# Side-chain changes in a minibinder against Rhizobium N-acetyltransferase GCN5

The target is N-acetyltransferase GCN5 from Rhizobium.

Target sequence: MIDPLNFDCIFRPANNLDYDDLHRLLSSCWMETYGRQVSRKIVRRFTKEDCVGEHLRLFLNSMQVADVDGQVVGVINQIDDCITALNVAKEFRRNRIGFSLLHNAYMAGGTRLIVGAFNTPAIHFYERCGWRKSRRFFEDVCGAKVAAFLMVRD

Starting binder: GDDDELDRALRALLPKVERLARAKSSSPEQRAFFRFAARVLRDPKNPKLFRGAESLGAVLYRIAKRFVRAEGIDDEDMAFLLLPRFV

A model of the two together, with the target as the first chain:
């Protein structure tokens, strides 16, 4: 258990020196969530094709991170009104880091996000933060169709 | 910005978009979008498309919004749904 009274959290833009921390964070979070929803074939494909690395090549320069003692423990990606990712390391989820990342994005105009329908804890978190389900659809996760919600905040 | 960095990013993005436009793993809708995106990326005369872009993903999303509007779809959620989402 990380002692929240002993950490100093900084929210800042990501940079290229964060690549390894971000790769580990996103990989770990994906395996905990989507990795449990899809077949082992899809999990192997995700790893073999380095889907996290591909995502970072596309989005790293628009990400904001939560930095605790030089370690990236949280990340959010926002492009205009769309939040395309929000991930917090398991050990830090009870420290309001997710709320702070999401709130800052909302104040900067982020009003739409997508979350897997299987991910009940995340959906409840977003609802506590004032977000609501808007649309249901299927997203493509490395070739697998996974039900998802578009969630919005006015 | 660095115009050399943006130009380098666009050159790196175009082959990937062209490959996705032909990929069997892409849906027919995604392939159509990627064909349109490739046409837009080959025409650098629209600097507003890339103004304020912080990442290759941001550029791709703004192209998706333009594509959806060009198709007459008044629903910006559709642009979000056209992007490759593999995170």
């Amino acid at each position: 258990m990380i002692d929240p009274l002993n950490f100093d959290c900084i929210f800042r833009p990501a940079n290229n020196l964060d690549y390894d921390d971000l790769h580990r964070l996103l990989s770990s979070c994906w395996m905990e969530t989507y990795g449990r929803q899809v077949s082992r074939k899809i999990v192997r494909r995700f790893t073999k094709e380095d889907c996290v690395g591909e995502h970072l090549r596309l989005f790293l320069n628009s990400m904001q991170v939560a930095d605790v003692d030089g370690q990236v423990v949280g990340v959010i990606n926002q492009i205009d009104d769309c939040i395309t990712a929000l991930n917090v390391a398991k050990e830090f989820r009870r420290n309001r880091i997710g709320f702070s990342l999401l709130h800052n994005a909302y104040m900067a105009g982020g009003t739409r996000l997508i979350v897997g329908a299987f991910n009940t804890p995340a959906i409840h978190f977003y609802e506590r933060c004032g977000w609501r389900k808007s649309r249901r659809f299927f997203e493509d996760v490395c070739g697998a169709k996974v039900a998802a919600f578009l969630m919005v905040r006015d | 910005g660095d115009d050399d960095e943006l130009d380098r990013a666009l050159r790196a993005l175009l082959p990937k978009v062209e490959r996705l436009a032909r990929a069997k793993s892409s849906s027919p809708e995604q392939r159509a979008f990627f064909r349109f995106a490739a046409r837009v990326l080959r025409d650098p005369k629209n600097p507003k498309l890339f103004r304020g872009a912080e990442s290759l993903g941001a550029v791709l999303y703004r192209i998706a919004k333009r594509f959806v509007r060009a198709e007459g779809i008044d629903d910006e959620d559709m642009a979000f749904l056209l992007l490759p989402r593999f995170v």

All structures and binding outcomes here are computed predictions, with no experiment behind them.

## 1. E54Q

Per the model, E54Q probably leaves recognition of the target intact. Binder position 54 sits in a loop ahead of helix 3, where the glutamate only grazes target N61. Glutamine has nearly the same shape without the charge, and it grazes the same residue. With no salt bridge to lose and no new partner gained, the charge seems to matter little. The starting design remains the reference.

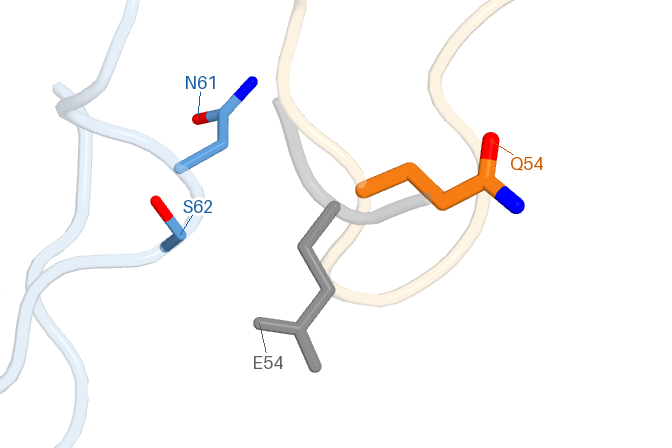
E54Q beside target N61 and S62, with the old side chain in gray, the new one in orange and target residues in blue. Each close-up shows one of several predicted models, with close polar atoms joined by dashes; the text goes by what most predictions agree on, which may be fewer bonds.

## 2. A58E

Flag on A58E: a large predicted affinity gain. In helix 3, the alanine rests against target I79, whereas the glutamate hardly reaches it, so the local contact doesn't explain the result.

The binder as a whole shifts, though. In helix 1, its K16 now lies against target R57 and L58, and its R19 forms a salt bridge with target E54. In exchange, binder S55 loses a hydrogen bond to the backbone of target L58 and its packing against target F59 and N61. The benefit plausibly comes from the new pose bringing helix 1 onto the target. This mutant becomes the reference.

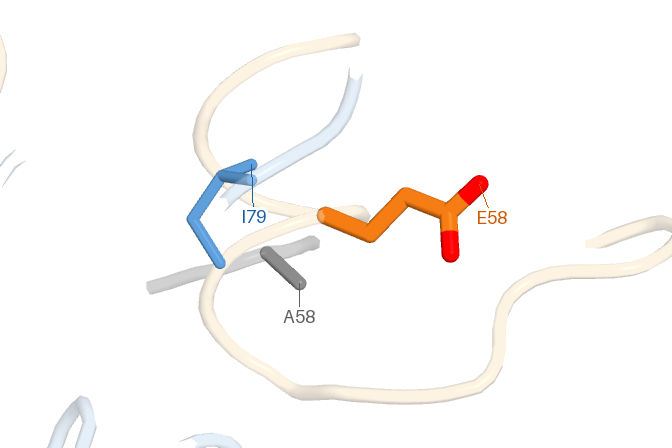
A58E shown with target I79.

## 3. K16I

A change is made to the binder: K16I. The predicted outcome for binding is an improvement. Both side chains reach from helix 1 to target R57 and L58, so the partners stay the same. The likely difference is chemical: isoleucine offers a nonpolar surface to the leucine and to the arginine's hydrocarbon stem, without bringing a positive charge near that arginine. K16I joins A58E in the reference.

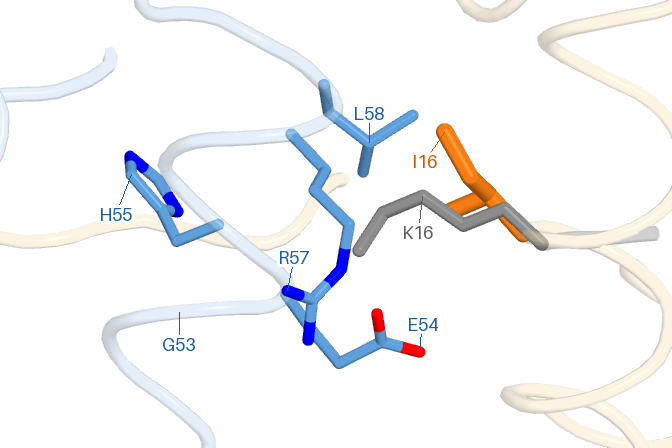
K16I with target E54, H55, R57 and L58.

## 4. L81R

According to the model, L81R probably makes little difference to target recognition. The leucine in helix 4 contacts target I114 and F137. Arginine keeps F137, gives up I114 and hydrogen-bonds to the backbone of target F138, while placing its charge near the similarly charged target R135. Elsewhere, binder K65 loses its salt bridge to target D80, and binder D77 stops packing against target R135. Gains and losses may simply cancel. The reference is unchanged.

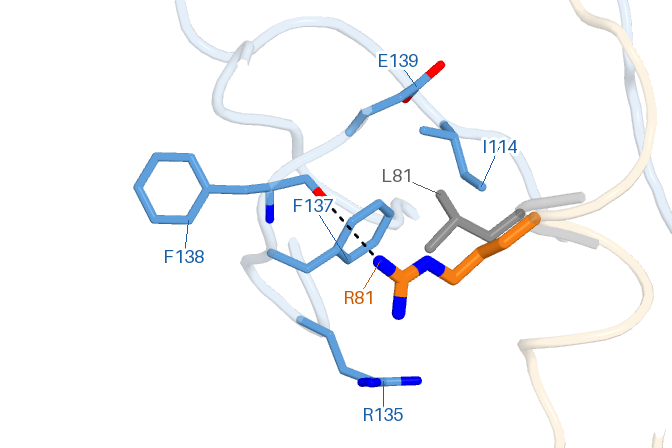
L81R among target I114, R135, F137 and F138.

## 5. L10R + P47L + E54R + L81R

Flag on L10R + P47L + E54R + L81R: a predicted gain in affinity. Binder positions 10, in helix 1, and 47, in a loop, have no lasting target contact before or after. Position 54 has none in the reference either, but arginine there reaches target S62 and hydrogen-bonds to the backbone of target Q78. Next door, binder S55 settles against target F59 and N61 and hydrogen-bonds to target S62.

Binder R81 makes the same trade as in mutant 4. Packing is lost between binder D77 and target R135, and between binder P84 and target F59. The better-seated loop is a tempting explanation, but this mutant isolates no single change. All four are carried into the new reference.

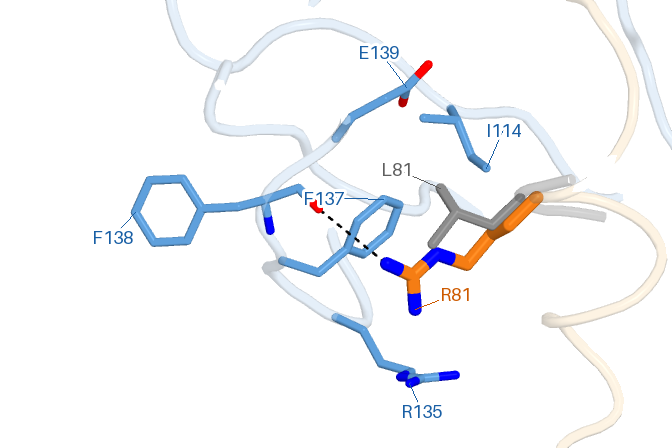
The L81R change of this mutant, with target I114, R135, F137 and F138.

## 6. R54E

The binder goes back to glutamate with R54E, and predicted binding stays about the same. The hydrogen bond to target Q78 disappears, leaving only a light touch on target N61 and S62. Binder R81 also loses its hydrogen bond to target F138.

Neither bond appears essential, and binder R54 alone is unlikely to account for the gain in mutant 5. Since L81R alone is also neutral, the contacts leave that gain unexplained. The reference keeps R54.

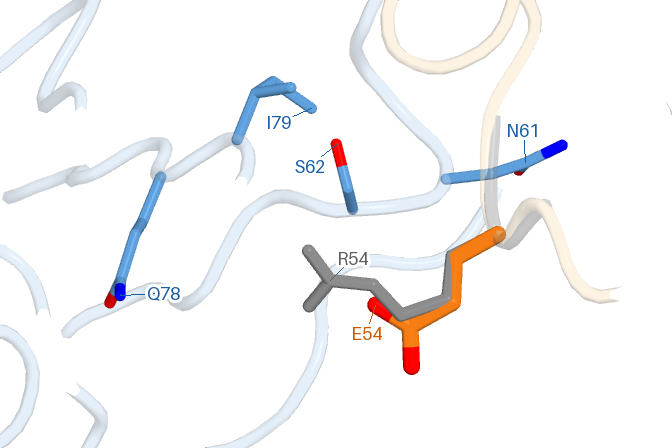
R54E near target N61, S62 and Q78.

## 7. E76R

Per the model, E76R probably leaves recognition of the target about where it is. In the loop before helix 4, the glutamate hydrogen-bonds to target R112 through its backbone. Arginine loses that bond and puts a positive charge near R112. That looks unfavorable, but the original side chain makes no salt bridge, and a flexible arginine may let solvent screen the repulsion. The reference keeps E76.

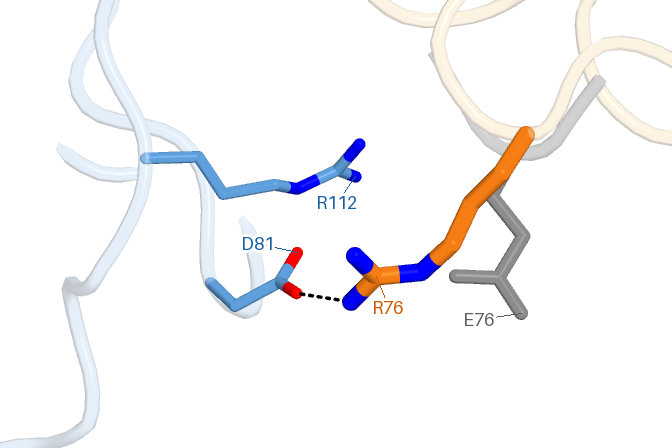
E76R alongside target D81 and R112.

## 8. I16F + D77Y + R81M + R85T

Flag on I16F + D77Y + R81M + R85T: a large predicted affinity loss. Binder D77, in helix 4, forms salt bridges with target R112 and R135, and tyrosine replaces these with packing against target L150. In the binder's tail, T85 keeps target T84 and picks up F59, but loses target I114 and the salt bridge to E139.

The other changes look milder. Binder M81 still touches target F137 without bonding to F138, and binder F16 keeps the old partners and adds target E54. Elsewhere, binder F86 loses its backbone hydrogen bonds to target T84 and L86. Lost charge pairing is a reasonable suspect, though the four effects can't be separated. The reference stands.

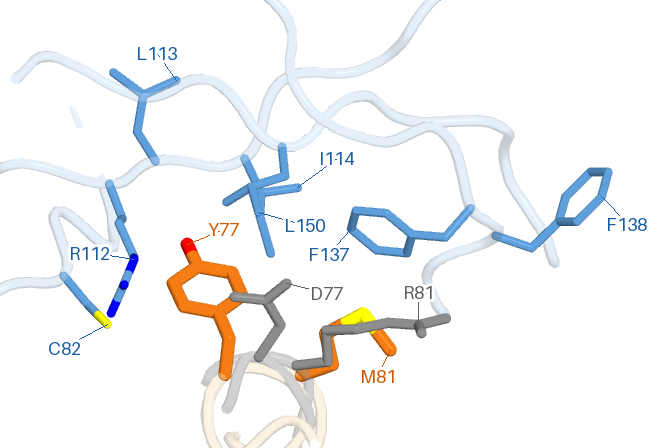
D77Y and R81M with target R112, F137, F138 and L150.

## 9. D7E + F67Y + R69K + V87T

The binder takes D7E + F67Y + R69K + V87T, and the computed outcome for binding is essentially no change. Position 7 in helix 1 and positions 67 and 69 in helix 3 make no persistent target contact in either form.

The terminal valine nestles against target T84, A85, I114 and Y126. Threonine keeps T84 and A85, adds target I83, loses Y126 and hydrogen-bonds to the backbone of I114. Its similar branched shape probably lets it use the same spot, trading some nonpolar contact for polar. None of these changes is kept.

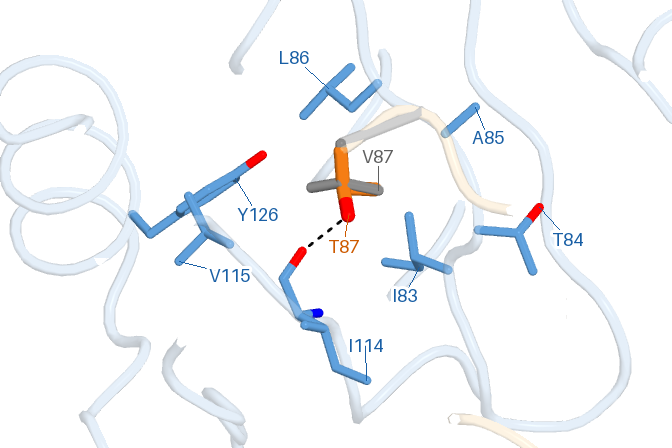
V87T with target I83, T84, A85, I114 and Y126.

## 10. I16K + L56P + E76D + F80L

Per the model, I16K + L56P + E76D + F80L probably impairs recognition of the target. Binder F80, in helix 4, covers a broad patch on the target's strands: C82, I83, T84, R112, L113, I114 and L150. The smaller leucine reaches only C82, L113 and I114.

Proline has no amide hydrogen, which fits the loss of the backbone hydrogen bond between binder position 56 and target L58. I16K undoes an earlier gain, leaving just a brush with target R57. Binder D76 preserves the backbone bond to target R112, although binder Y61 loses its own hydrogen bond to that residue. Several changes could share the blame, and the reference stays.

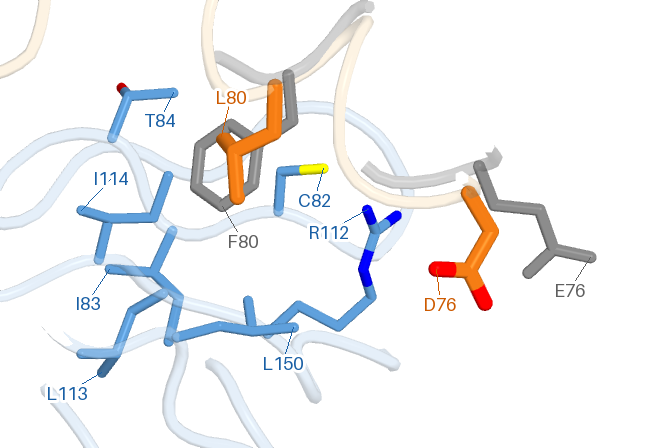
F80L and E76D with target C82, R112, L113, I114 and L150.

## 11. S25A + P28K + E71M + F80L

Flag on S25A + P28K + E71M + F80L: a predicted drop in affinity. Leucine again covers less of the patch, this time only target C82 and I114. In the loop after helix 1, S25A keeps target C142 but loses the hydrogen bonds to target E49, and neighboring binder K24 lets go of target R45 and E49. Binder positions 28 and 71 have little or no target contact either way.

F80L is common to this mutant and the previous one, which suggests the aromatic ring matters, but the loosened loop could also contribute. The reference is retained.

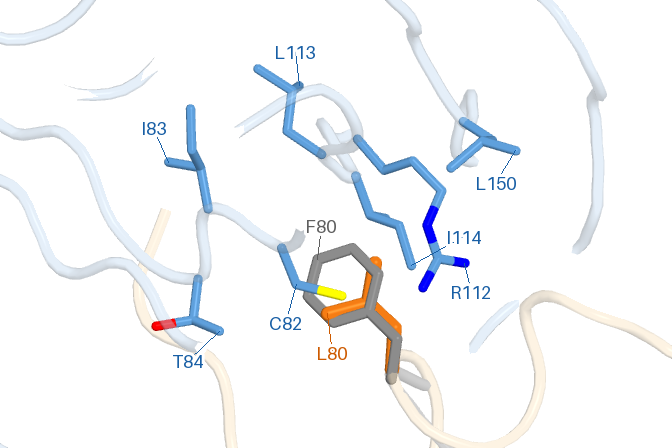
F80L against target C82, I83, T84, I114 and L150.

## 12. G57R + E58R + D77E + R85N

Four changes are made to the binder: G57R + E58R + D77E + R85N. The predicted outcome for binding is a steep decline. Binder G57, in helix 3, sits close enough for a backbone hydrogen bond with target L58. Arginine loses that bond and puts a side chain against target F59 and I79, while binder S55 comes away from target F59, N61 and S62. Added bulk may be prying this segment off.

Binder R58 gains a salt bridge to target D80, and binder E77 keeps those to target R112 and R135. Binder N85 only skims target T84 and E139. Favorable charge pairs evidently don't guarantee a good fit. Nothing is carried forward.

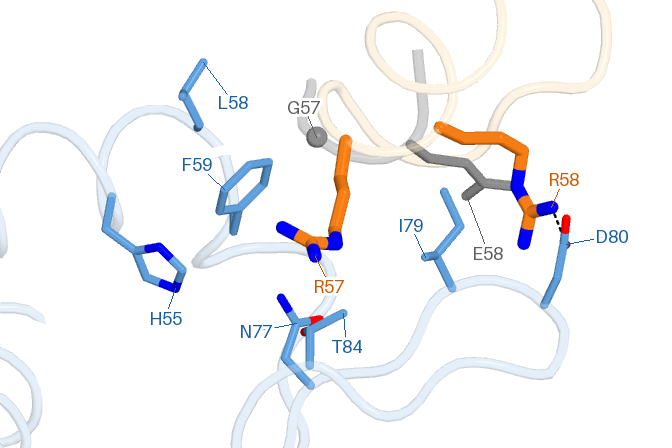
G57R and E58R with target L58, F59, I79 and D80.

## 13. G57L + L60I + F86Y + V87Y

Per the model, G57L + L60I + F86Y + V87Y probably impairs target recognition severely. Binder L57 keeps the backbone bond to target L58, yet it too meets target F59 and I79, and binder S55 loses the same contacts as before. If position 57 is responsible in both mutants, crowding explains it better than the hydrogen bond does.

Binder I60 still touches target L58. In the tail, Y86 gains a hydrogen bond to the backbone of target L26 but loses its backbone bond to target L86. Binder Y87 abandons the valine's site on target T84, A85, I114 and Y126, so oversized tail residues may add to the damage. The reference holds.

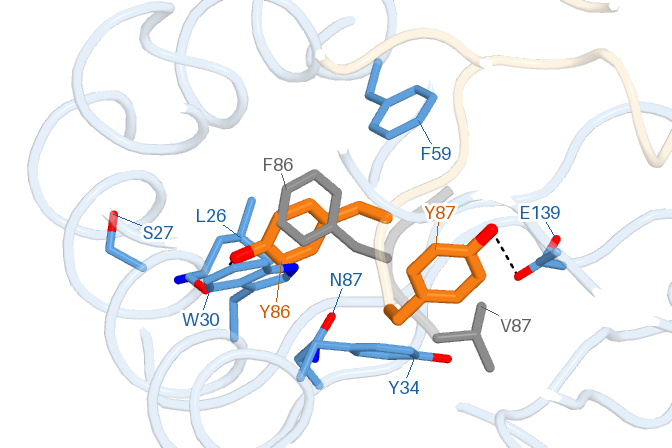
F86Y and V87Y with target L26, W30, Y34 and N87.

## 14. L83M

Flag on L83M: a possible no-op for predicted affinity. In the loop after helix 4, leucine makes only glancing contact with target T84, while methionine reaches target F59. Binder V87 gains target I83, and binder P84 loses target L58. This looks like an even exchange of nonpolar contacts, and the reference keeps L83.

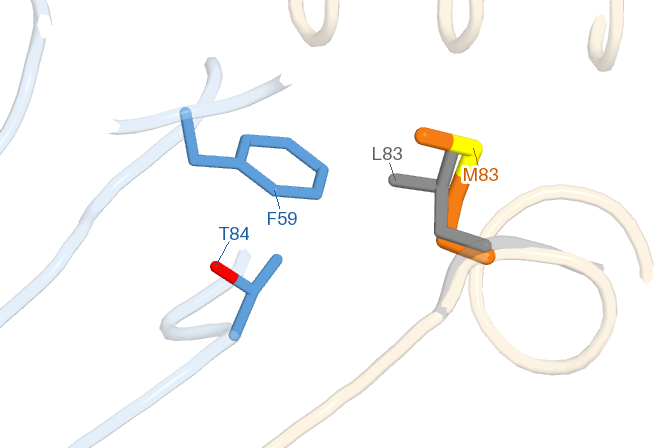
L83M with target F59 and T84.

## 15. R81F + R85L + F86L + V87S

The binder receives R81F + R85L + F86L + V87S, and predicted binding is about unchanged. Binder L85 keeps target T84 but loses target I114 and the salt bridge to E139. Binder L86 stays in the pocket formed by target L26, F46, V52 and H55, without the phenylalanine's contact with target W30 or its backbone hydrogen bonds. Binder S87 makes only faint contacts.

Meanwhile, binder F81 lies across target I114, R135 and F137, which may compensate. The tail could also be more forgiving than its contacts suggest, which would point away from position 85 as the main cause in mutants 8 and 12. The reference stays.

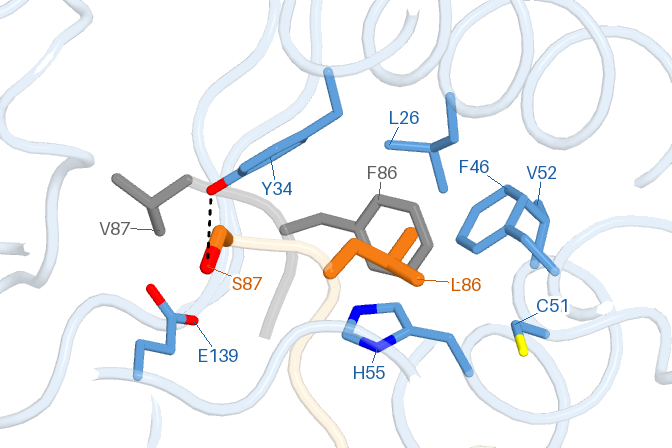
F86L and V87S with target L26, Y34, F46, V52 and H55.

## The best design and what the target favors

The best design is mutant 5, which differs from the start by L10R + K16I + P47L + E54R + A58E + L81R. It is predicted to bind far better than the start, with a confidently modelled interface.

Final binder: GDDDELDRARRALLPIVERLARAKSSSPEQRAFFRFAARVLRDPKNLKLFRGARSLGEVLYRIAKRFVRAEGIDDEDMAFRLLPRFV

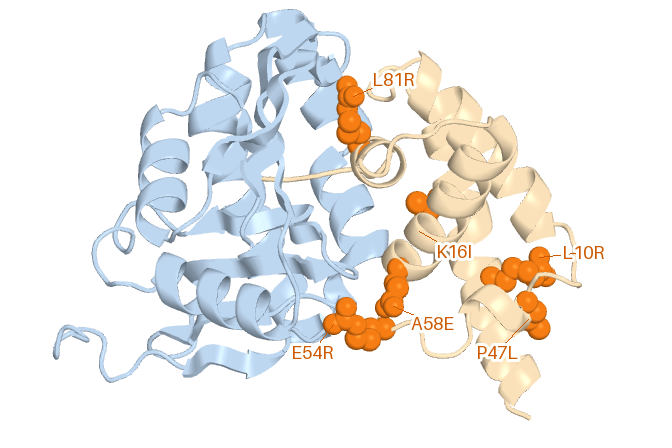
The whole final complex, with the target in pale blue, the binder in pale orange and side chains that differ from the start as orange spheres.

The clearest preferences in the predictions come from single changes: glutamate over alanine at binder position 58, apparently through the pose, and isoleucine over lysine at 16, facing target R57 and L58.

Less directly, the combined changes favor glycine at binder position 57, next to a residue at 56 that can hydrogen-bond to the backbone of target L58. They also favor an acid at 77 for target R112 and R135, phenylalanine at 80 over the patch around target C82 and I114, and possibly serine at 25 for target E49. Binder R19, Y61, K65 and D75 contribute contacts as well, but are never varied.

In the tail, the predictions accept phenylalanine or leucine at 86, in the pocket around target L26 and F46, and a small residue at 87. Binder positions 54, 76, 81 and 83 tolerate the single changes tried. The combinations they disfavor add bulk at 57, put proline at 56, remove the acid at 77, shrink the side chain at 80 or place tyrosines at 86 and 87.